# Reading a Nanobody Interface, Swap by Swap

The target is the formamidopyrimidine-DNA glycosylase catalytic domain-containing protein from Bdellovibrionota.

Target sequence: MKTVIIVSKCSRIIKLNSTEDWFEFHFKGVCAGEALRKVRLKGRKDFNIRLGEEYLMFVSLISCAGGVFTGEILKLKALAECWDRS

Starting nanobody, with residues numbered straight along the chain: QVQLQESGGGLVQPGGSLRLSCAASGSITDNYFMGWYRQAPGKQREPVAISLLYGQTRYAEPVKGRFTISRDNAQNKVYLQMNSLKPEDTAVYYCWLWDVVRERTSWGQGTQVTVSS

The predicted pose of the binder on its target:
Amino acid sequence: MKTVIIVSKCSRIIKLNSTEDWFEFHFKGVCAGEALRKVRLKGRKDFNIRLGEEYLMFVSLISCAGGVFTGEILKLKALAECWDRS
Amino acid sequence: QVQLQESGGGLVQPGGSLRLSCAASGSITDNYFMGWYRQAPGKQREPVAISLLYGQTRYAEPVKGRFTISRDNAQNKVYLQMNSLKPEDTAVYYCWLWDVVRERTSWGQGTQVTVSS
Repeated sequence: MKTVIIVSKCSRIIKLNSTEDWFEFHFKGVCAGEALRKVRLKGRKDFNIRLGEEYLMFVSLISCAGGVFTGEILKLKALAECWDRS
Repeated sequence: QVQLQESGGGLVQPGGSLRLSCAASGSITDNYFMGWYRQAPGKQREPVAISLLYGQTRYAEPVKGRFTISRDNAQNKVYLQMNSLKPEDTAVYYCWLWDVVRERTSWGQGTQVTVSS
């Protein structure tokens, strides 16, 4: 399983089913030899992802073709919570 | 666990500049956040400048435009260029590292920066 670490801001939420949604993020990169146009990640609703907020995400790859990276969010943390809060 | 050691602090007049350096023990990867916090007497430690992944950075509002963070993973170092220093910047500056994968924090011992005429 290929895991990618992404830090990015959520730009769109697309309803999928009772437990999951699709989330779109801005991310610059190259995938399968092409510049990325879109990053679309499936994630559980209970991750509580909000539009306009930034997240550190561990993502498994589903597909990467035609400038679209599609993956599944395995775990995440709001970026604001990644600083030392001890 | 990564150990961090700061250098470059000192006494400087208002409007002056200093460059802080932080040397890290062991290998630094792209999976570390690194940066600088500061603590003035009687205040809580606060973030100043953070280097995230893939060249992304974040700055505290009072230092934007005056401070620049950079890092050199090959040399295991992170730097803070501080320009246009003000008395309000007087603090102990701490190097900070967060291992994104292991979720572990490392702190340096601190270096004193004093801005006074």

Every structure and every effect on binding described here is computed by a prediction model; none has been measured in a laboratory.

## Lys77 and the CDR1 contact

The first swap is E103R. In the starting design, the binder's Glu103, in CDR3, forms a salt bridge with the target's Lys77. Does the E103R variant hold on to the target more tightly?

Seemingly not; its predicted grip loosens, and the starting design remains the current lead. The model no longer places the binder with confidence, so the new arginine has no contacts to report. The likely reason is charge: arginine and Lys77 are both positive, so an attraction gives way to a repulsion.

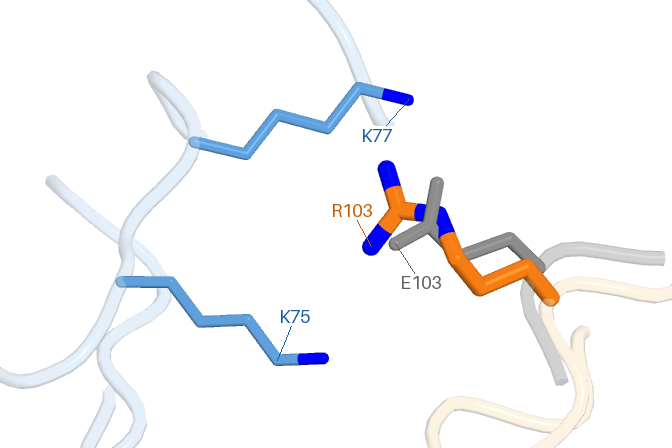
Close-up of E103R beside the target's Lys75 and Lys77, with the old side chain in gray, the new one in orange and the target's residues in blue. Each close-up shows one of several predicted models, with close polar atoms joined by dashes; a bond that most other predictions lack is treated as absent in the text.

The next round pairs F33I with L52R. The binder's Phe33, in CDR1, packs against the target's Val7, Leu79, Cys82 and Trp83, while Leu52, in CDR2, lies against Trp83. Is the double variant going to bind the target worse?

Yes, much worse, by the model's reckoning, and the lead stays put. No dependable arrangement emerges from which to read new contacts. Placing a charged arginine where leucine met Trp83 may be costly, but the two swaps arrive together and the blame can't be divided.

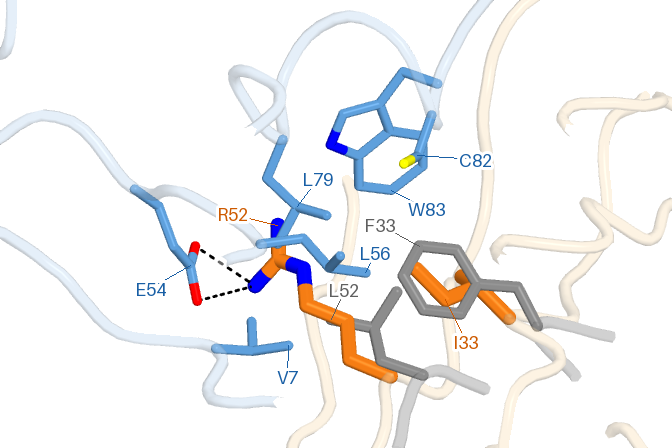
Close-up of F33I and L52R with the target's Val7, Glu54, Leu56, Leu79, Cys82 and Trp83.

Now Phe33 changes alone, to glycine. The starting point is the same: an aromatic ring against Val7, Leu79, Cys82 and Trp83 of the target. Briefly: F33G and binding?

The swap is predicted to impair it, and by a large margin, so phenylalanine stays. Again the binder's placement is too uncertain to list contacts. Glycine has no side chain, so the probable cause is simply that the packing surface is gone.

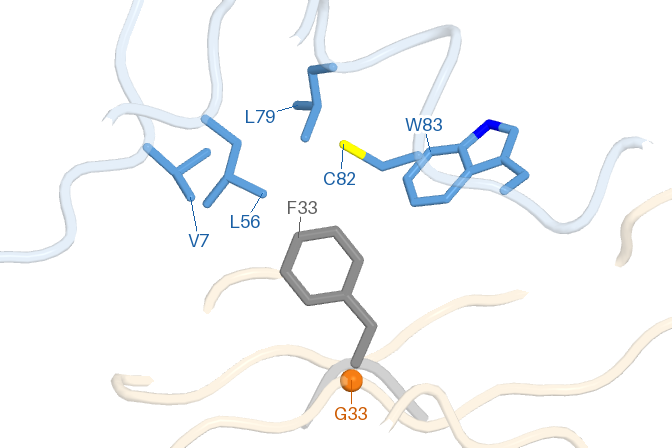
Close-up of F33G, laid onto the earlier design's placement, with the target's Val7, Leu56, Leu79, Cys82 and Trp83.

A gentler swap at the same position is F33Y, which keeps the ring that touches those four target residues and adds a hydroxyl group. Is F33Y likely to make the binder stickier toward the target?

No, it is likely to be far less sticky, and the current lead is unchanged. The model offers no trustworthy contacts for the tyrosine. Since the ring is kept, the added polar group is the natural suspect: it may sit poorly among largely nonpolar neighbors.

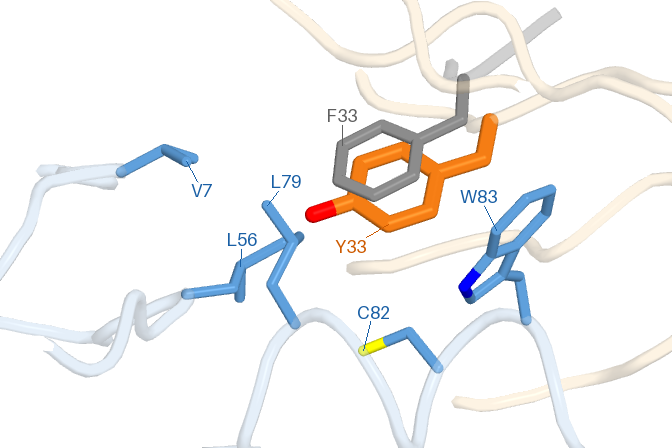
Close-up of F33Y with the target's Val7, Leu56, Leu79, Cys82 and Trp83.

## The CDR2 tip and the far side of CDR3

This round combines Y54S and T105F. The binder's Tyr54, in CDR2, hydrogen-bonds through its side chain to the backbone of the target's Ile5 and packs on Phe27. Thr105, in CDR3, has no steady contact with the target. Would you kindly say whether this variant is predicted to improve on the current lead?

No, it is a large step backward, and the lead is kept. How the altered binder would sit is left unresolved. Serine is too small to replace tyrosine's ring against Phe27, which may matter, though the effect of T105F can't be separated out.

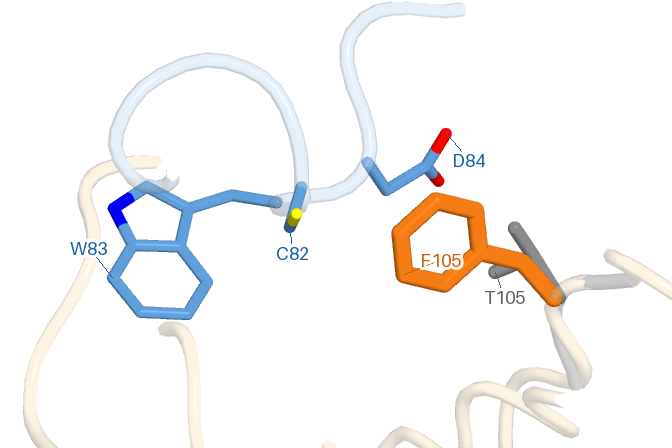
Close-up of T105F, laid onto the earlier design's placement, with the target's Cys82, Trp83 and Asp84.

Next comes V101Y. The binder's Val101, in CDR3, makes only slight contact with the target's Ile5 and Phe58. Predict the consequence of V101Y for target engagement.

Probably weaker engagement, so Val101 stays. Yet the new tyrosine packs properly on both Ile5 and Phe58, and the binder's Phe33 also gains contact with the target's Leu56. Against that, the binder's Leu53 loses its packing on Val7. Tyrosine's bulk may disturb its neighbors, but the contacts alone don't settle the matter.

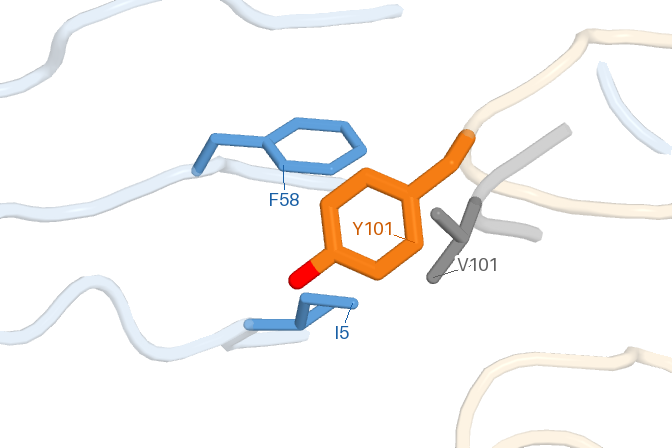
Close-up of V101Y with the target's Ile5 and Phe58.

Two swaps again: Y54W and T105R. Tyr54 still offers its hydrogen bond to the Ile5 backbone and its packing on Phe27, and Thr105 still touches nothing steadily. Does the Y54W, T105R variant hold on to the target more tightly?

Seemingly yes, according to the model, and it becomes the current lead. Trp54 keeps both of tyrosine's contacts. Arg105 makes new ones: a salt bridge with the target's Asp84, packing on that same residue, and a side-chain hydrogen bond to the backbone of Cys82. The pairing of opposite charges is a plausible source of the gain, but this round doesn't isolate it from Y54W.

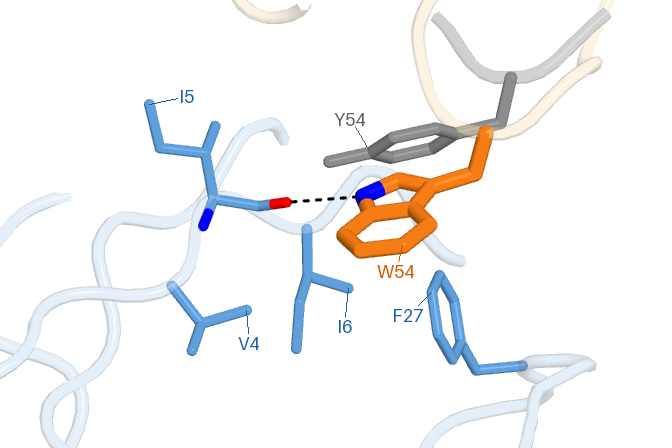
Close-up of Y54W with the target's Val4, Ile5, Ile6 and Phe27.

The following round tests that arginine by itself, with R105Y. It puts at stake the salt bridge to Asp84 and the hydrogen bond to the Cys82 backbone. Is the R105Y variant going to bind the target worse?

Yes, worse, the model expects, and Arg105 is retained. Tyr105 only grazes Cys82. Elsewhere the binder's Tyr37 stops packing on Asp84, and its Gln44 stops packing on Ser86. Tyrosine carries no positive charge to pair with Asp84, which probably explains much of the loss.

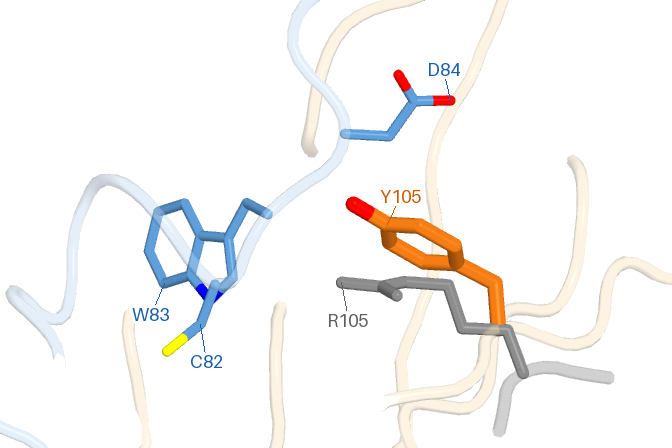
Close-up of R105Y with the target's Cys82, Trp83 and Asp84.

## Along CDR2

Attention moves to Q56Y. In the current lead, the binder's Gln56 hydrogen-bonds through its side chain to the backbone of the target's Val7 and packs on that residue. Briefly: Q56Y and binding?

It impairs binding severely, in the model's view, and glutamine stays. The prediction is too unsure to show what Tyr56 would touch. Tyrosine can form hydrogen bonds too, so its greater bulk is the likelier problem.

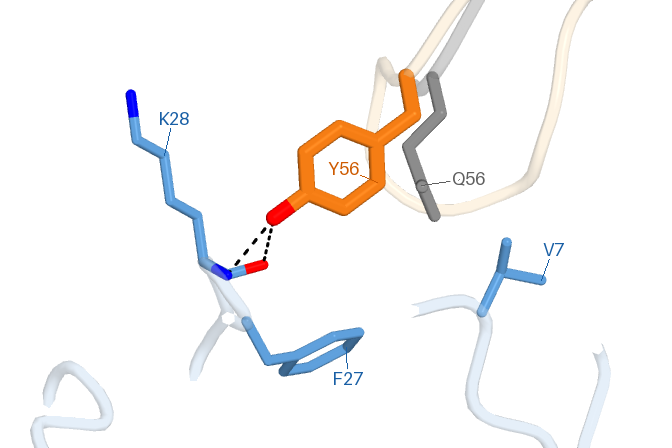
Close-up of Q56Y with the target's Val7, Phe27 and Lys28.

Then R58T. The binder's Arg58 forms a salt bridge with the target's Glu54, and threonine can't replace it. Is R58T likely to make the binder stickier toward the target?

Yes, likely stickier, and the variant becomes the current lead. Thr58 packs on the target's Trp83 instead. A smaller, uncharged side chain may suit that aromatic neighbor better, though the contacts don't show why this outweighs a lost salt bridge.

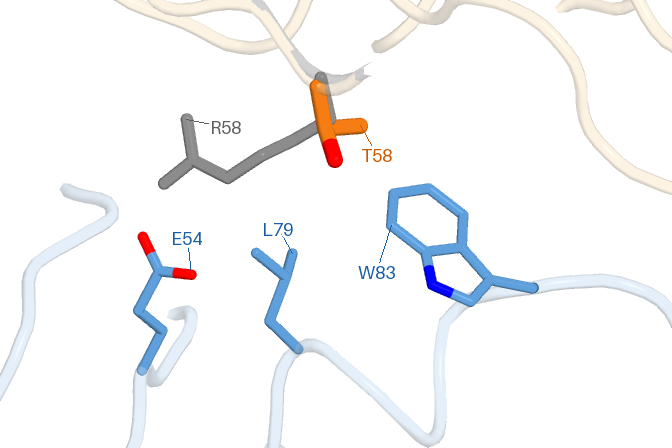
Close-up of R58T with the target's Glu54, Leu79 and Trp83.

Position 54 returns with W54M. Trp54 hydrogen-bonds to the Ile5 backbone and packs on Phe27. With respect to the target, is the W54M variant predicted to be an improvement on the current lead?

No, a large step backward, so tryptophan remains. Met54 still packs on Phe27, but the hydrogen bond is gone, as methionine's side chain is poorly equipped to make it. Two apparent benefits don't rescue the design: the binder's Glu103 gains a salt bridge with Lys77, and its Arg105 no longer sits close to that like-charged lysine.

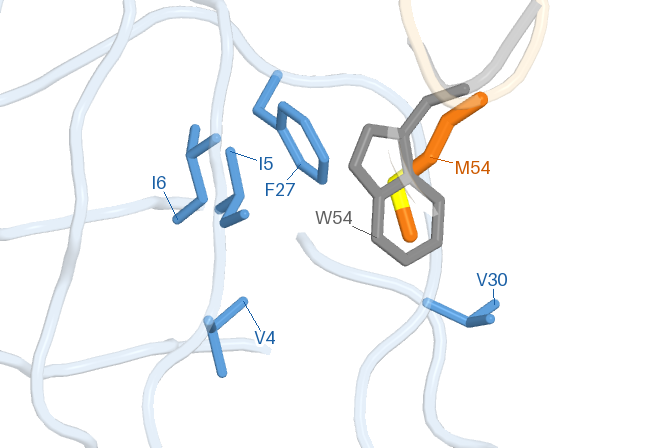
Close-up of W54M with the target's Val4, Ile5, Ile6, Phe27 and Val30.

Another double round joins L52P and R105L. Leu52 packs on Trp83. Arg105 bridges to Asp84, packs on it and hydrogen-bonds to the Cys82 backbone, despite lying near the positive Lys77. Predict the consequence of L52P and R105L for target engagement.

Probably much weaker engagement, and neither swap is carried forward. The computed complex is too ill-defined to yield contacts. Leucine can't supply arginine's charge for Asp84, a likely part of the loss, but the share due to proline is unknown.

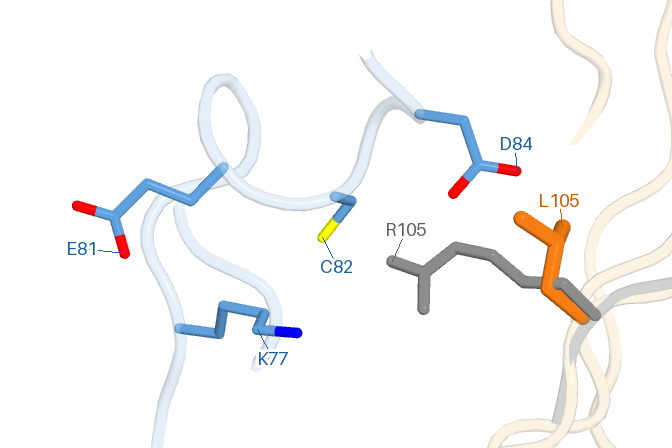
Close-up of R105L, laid onto the earlier design's placement, with the target's Lys77, Glu81, Cys82 and Asp84.

## The CDR3 ring and its CDR2 neighbors

The swap is now W98F. The binder's Trp98, in CDR3, packs on the target's Leu56 and Cys82. Does the W98F variant hold on to the target more tightly?

Seemingly yes, the model suggests, and it takes over as the current lead. Phe98 keeps Cys82 but gives up Leu56. Around it, the binder's Trp96 gains packing on Cys82, Glu103 regains its salt bridge with Lys77, and Arg105 adds a hydrogen bond to the Glu81 backbone. A smaller ring may leave these neighbors more room.

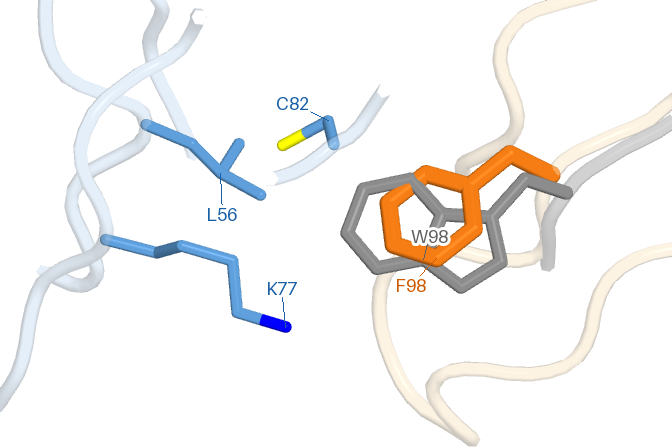
Close-up of W98F with the target's Leu56, Lys77 and Cys82.

Back in CDR2, the round is T58M. Thr58 packs on the target's Trp83. Is the T58M variant going to bind the target worse?

No, about equally, by prediction, and the lead keeps its threonine. Met58 packs on Trp83 as well, while the binder's Trp96 loses its contact with Cys82. Both side chains are uncharged and can lie against Trp83, which fits the similar result.

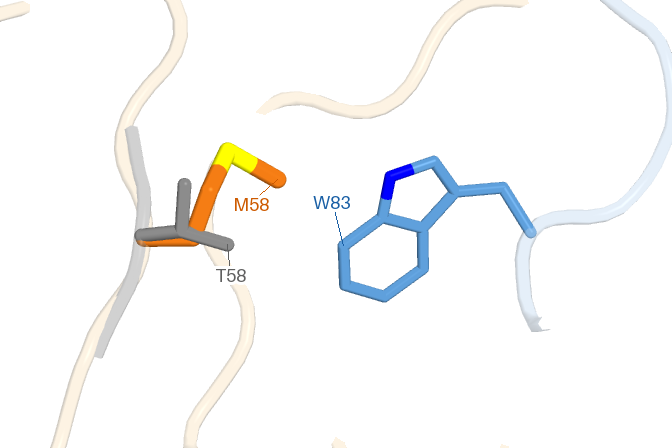
Close-up of T58M with the target's Trp83.

Next, N31I and L53I come together. The binder's Asn31, in CDR1, packs on the target's Ile5, and Leu53, in CDR2, packs on Ile5 and Val7. Briefly: N31I plus L53I and binding?

The pair is predicted to impair it greatly, and both original residues stay. Yet each isoleucine keeps the contacts of the residue it replaces. The contacts don't explain the drop, nor do they say which swap is responsible.

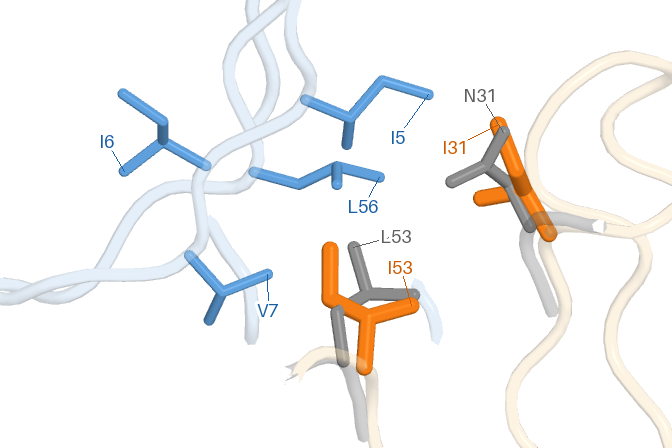
Close-up of L53I and N31I with the target's Ile5, Ile6, Val7 and Leu56.

F98V revisits the CDR3 ring, which now packs on Cys82. Is F98V likely to make the binder stickier toward the target?

No, likely far less sticky, and Phe98 holds its place. What valine would touch remains unclear from the model. Tryptophan and phenylalanine are both tolerated here, so the loss of an aromatic ring is the probable cause.

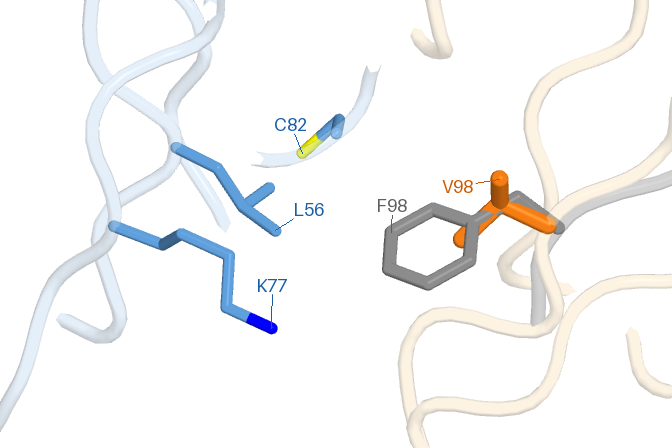
Close-up of F98V with the target's Leu56, Lys77 and Cys82.

Finally, Q56L. Gln56 still hydrogen-bonds to the Val7 backbone and packs on Val7. Would you kindly say whether the Q56L variant is predicted to improve on the current lead?

No, it is a large step backward. Leu56 of the binder still packs on the target's Val7, but the hydrogen bond disappears, and the binder's Trp96 loses Cys82. Leucine's nonpolar side chain can't form that bond, the likeliest reason for the decline.

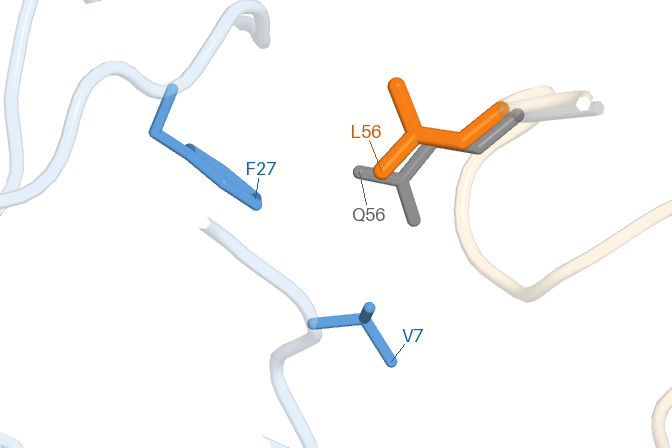
Close-up of Q56L with the target's Val7 and Phe27.

The overall best is therefore the design carrying Y54W, R58T, W98F and T105R, which is predicted to bind far better than the starting nanobody.

Final binder: QVQLQESGGGLVQPGGSLRLSCAASGSITDNYFMGWYRQAPGKQREPVAISLLWGQTTYAEPVKGRFTISRDNAQNKVYLQMNSLKPEDTAVYYCWLFDVVRERRSWGQGTQVTVSS

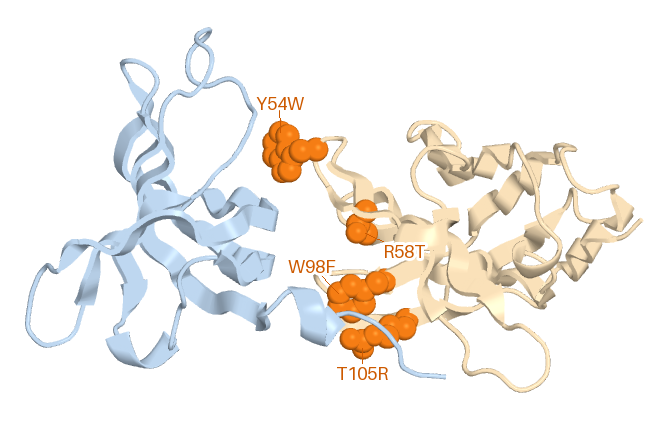
The whole final complex, with the target in pale blue, the binder in pale orange and the side chains that differ from the start as orange spheres.

## What this target wants from a binder

The predictions favor an aromatic, nonpolar anchor at position 33: phenylalanine meets Val7, Leu79, Cys82 and Trp83, and even tyrosine is costly. Position 98 also wants a ring, with phenylalanine preferred to tryptophan and valine to be avoided.

Along CDR2, position 54 favors a side chain that both reaches the Ile5 backbone and packs on Phe27. Tryptophan does so, but its advantage over tyrosine is never tested alone. Position 56 favors glutamine, whose hydrogen bond leucine lacks and whose size tyrosine exceeds. At 58, uncharged threonine or methionine against Trp83 is expected to serve better than arginine.

Charge matters at the edges. Position 103 favors a negative side chain facing Lys77, and position 105 a positive one facing Asp84. Tyrosine at 105 is predicted to be worse, while phenylalanine and leucine there appear only in failing pairs.

Some lessons stay tentative. Leucine at 52 and 53 and asparagine at 31 look worth keeping, but they change only alongside other swaps. And V101Y is a reminder that added contact doesn't guarantee stronger predicted binding.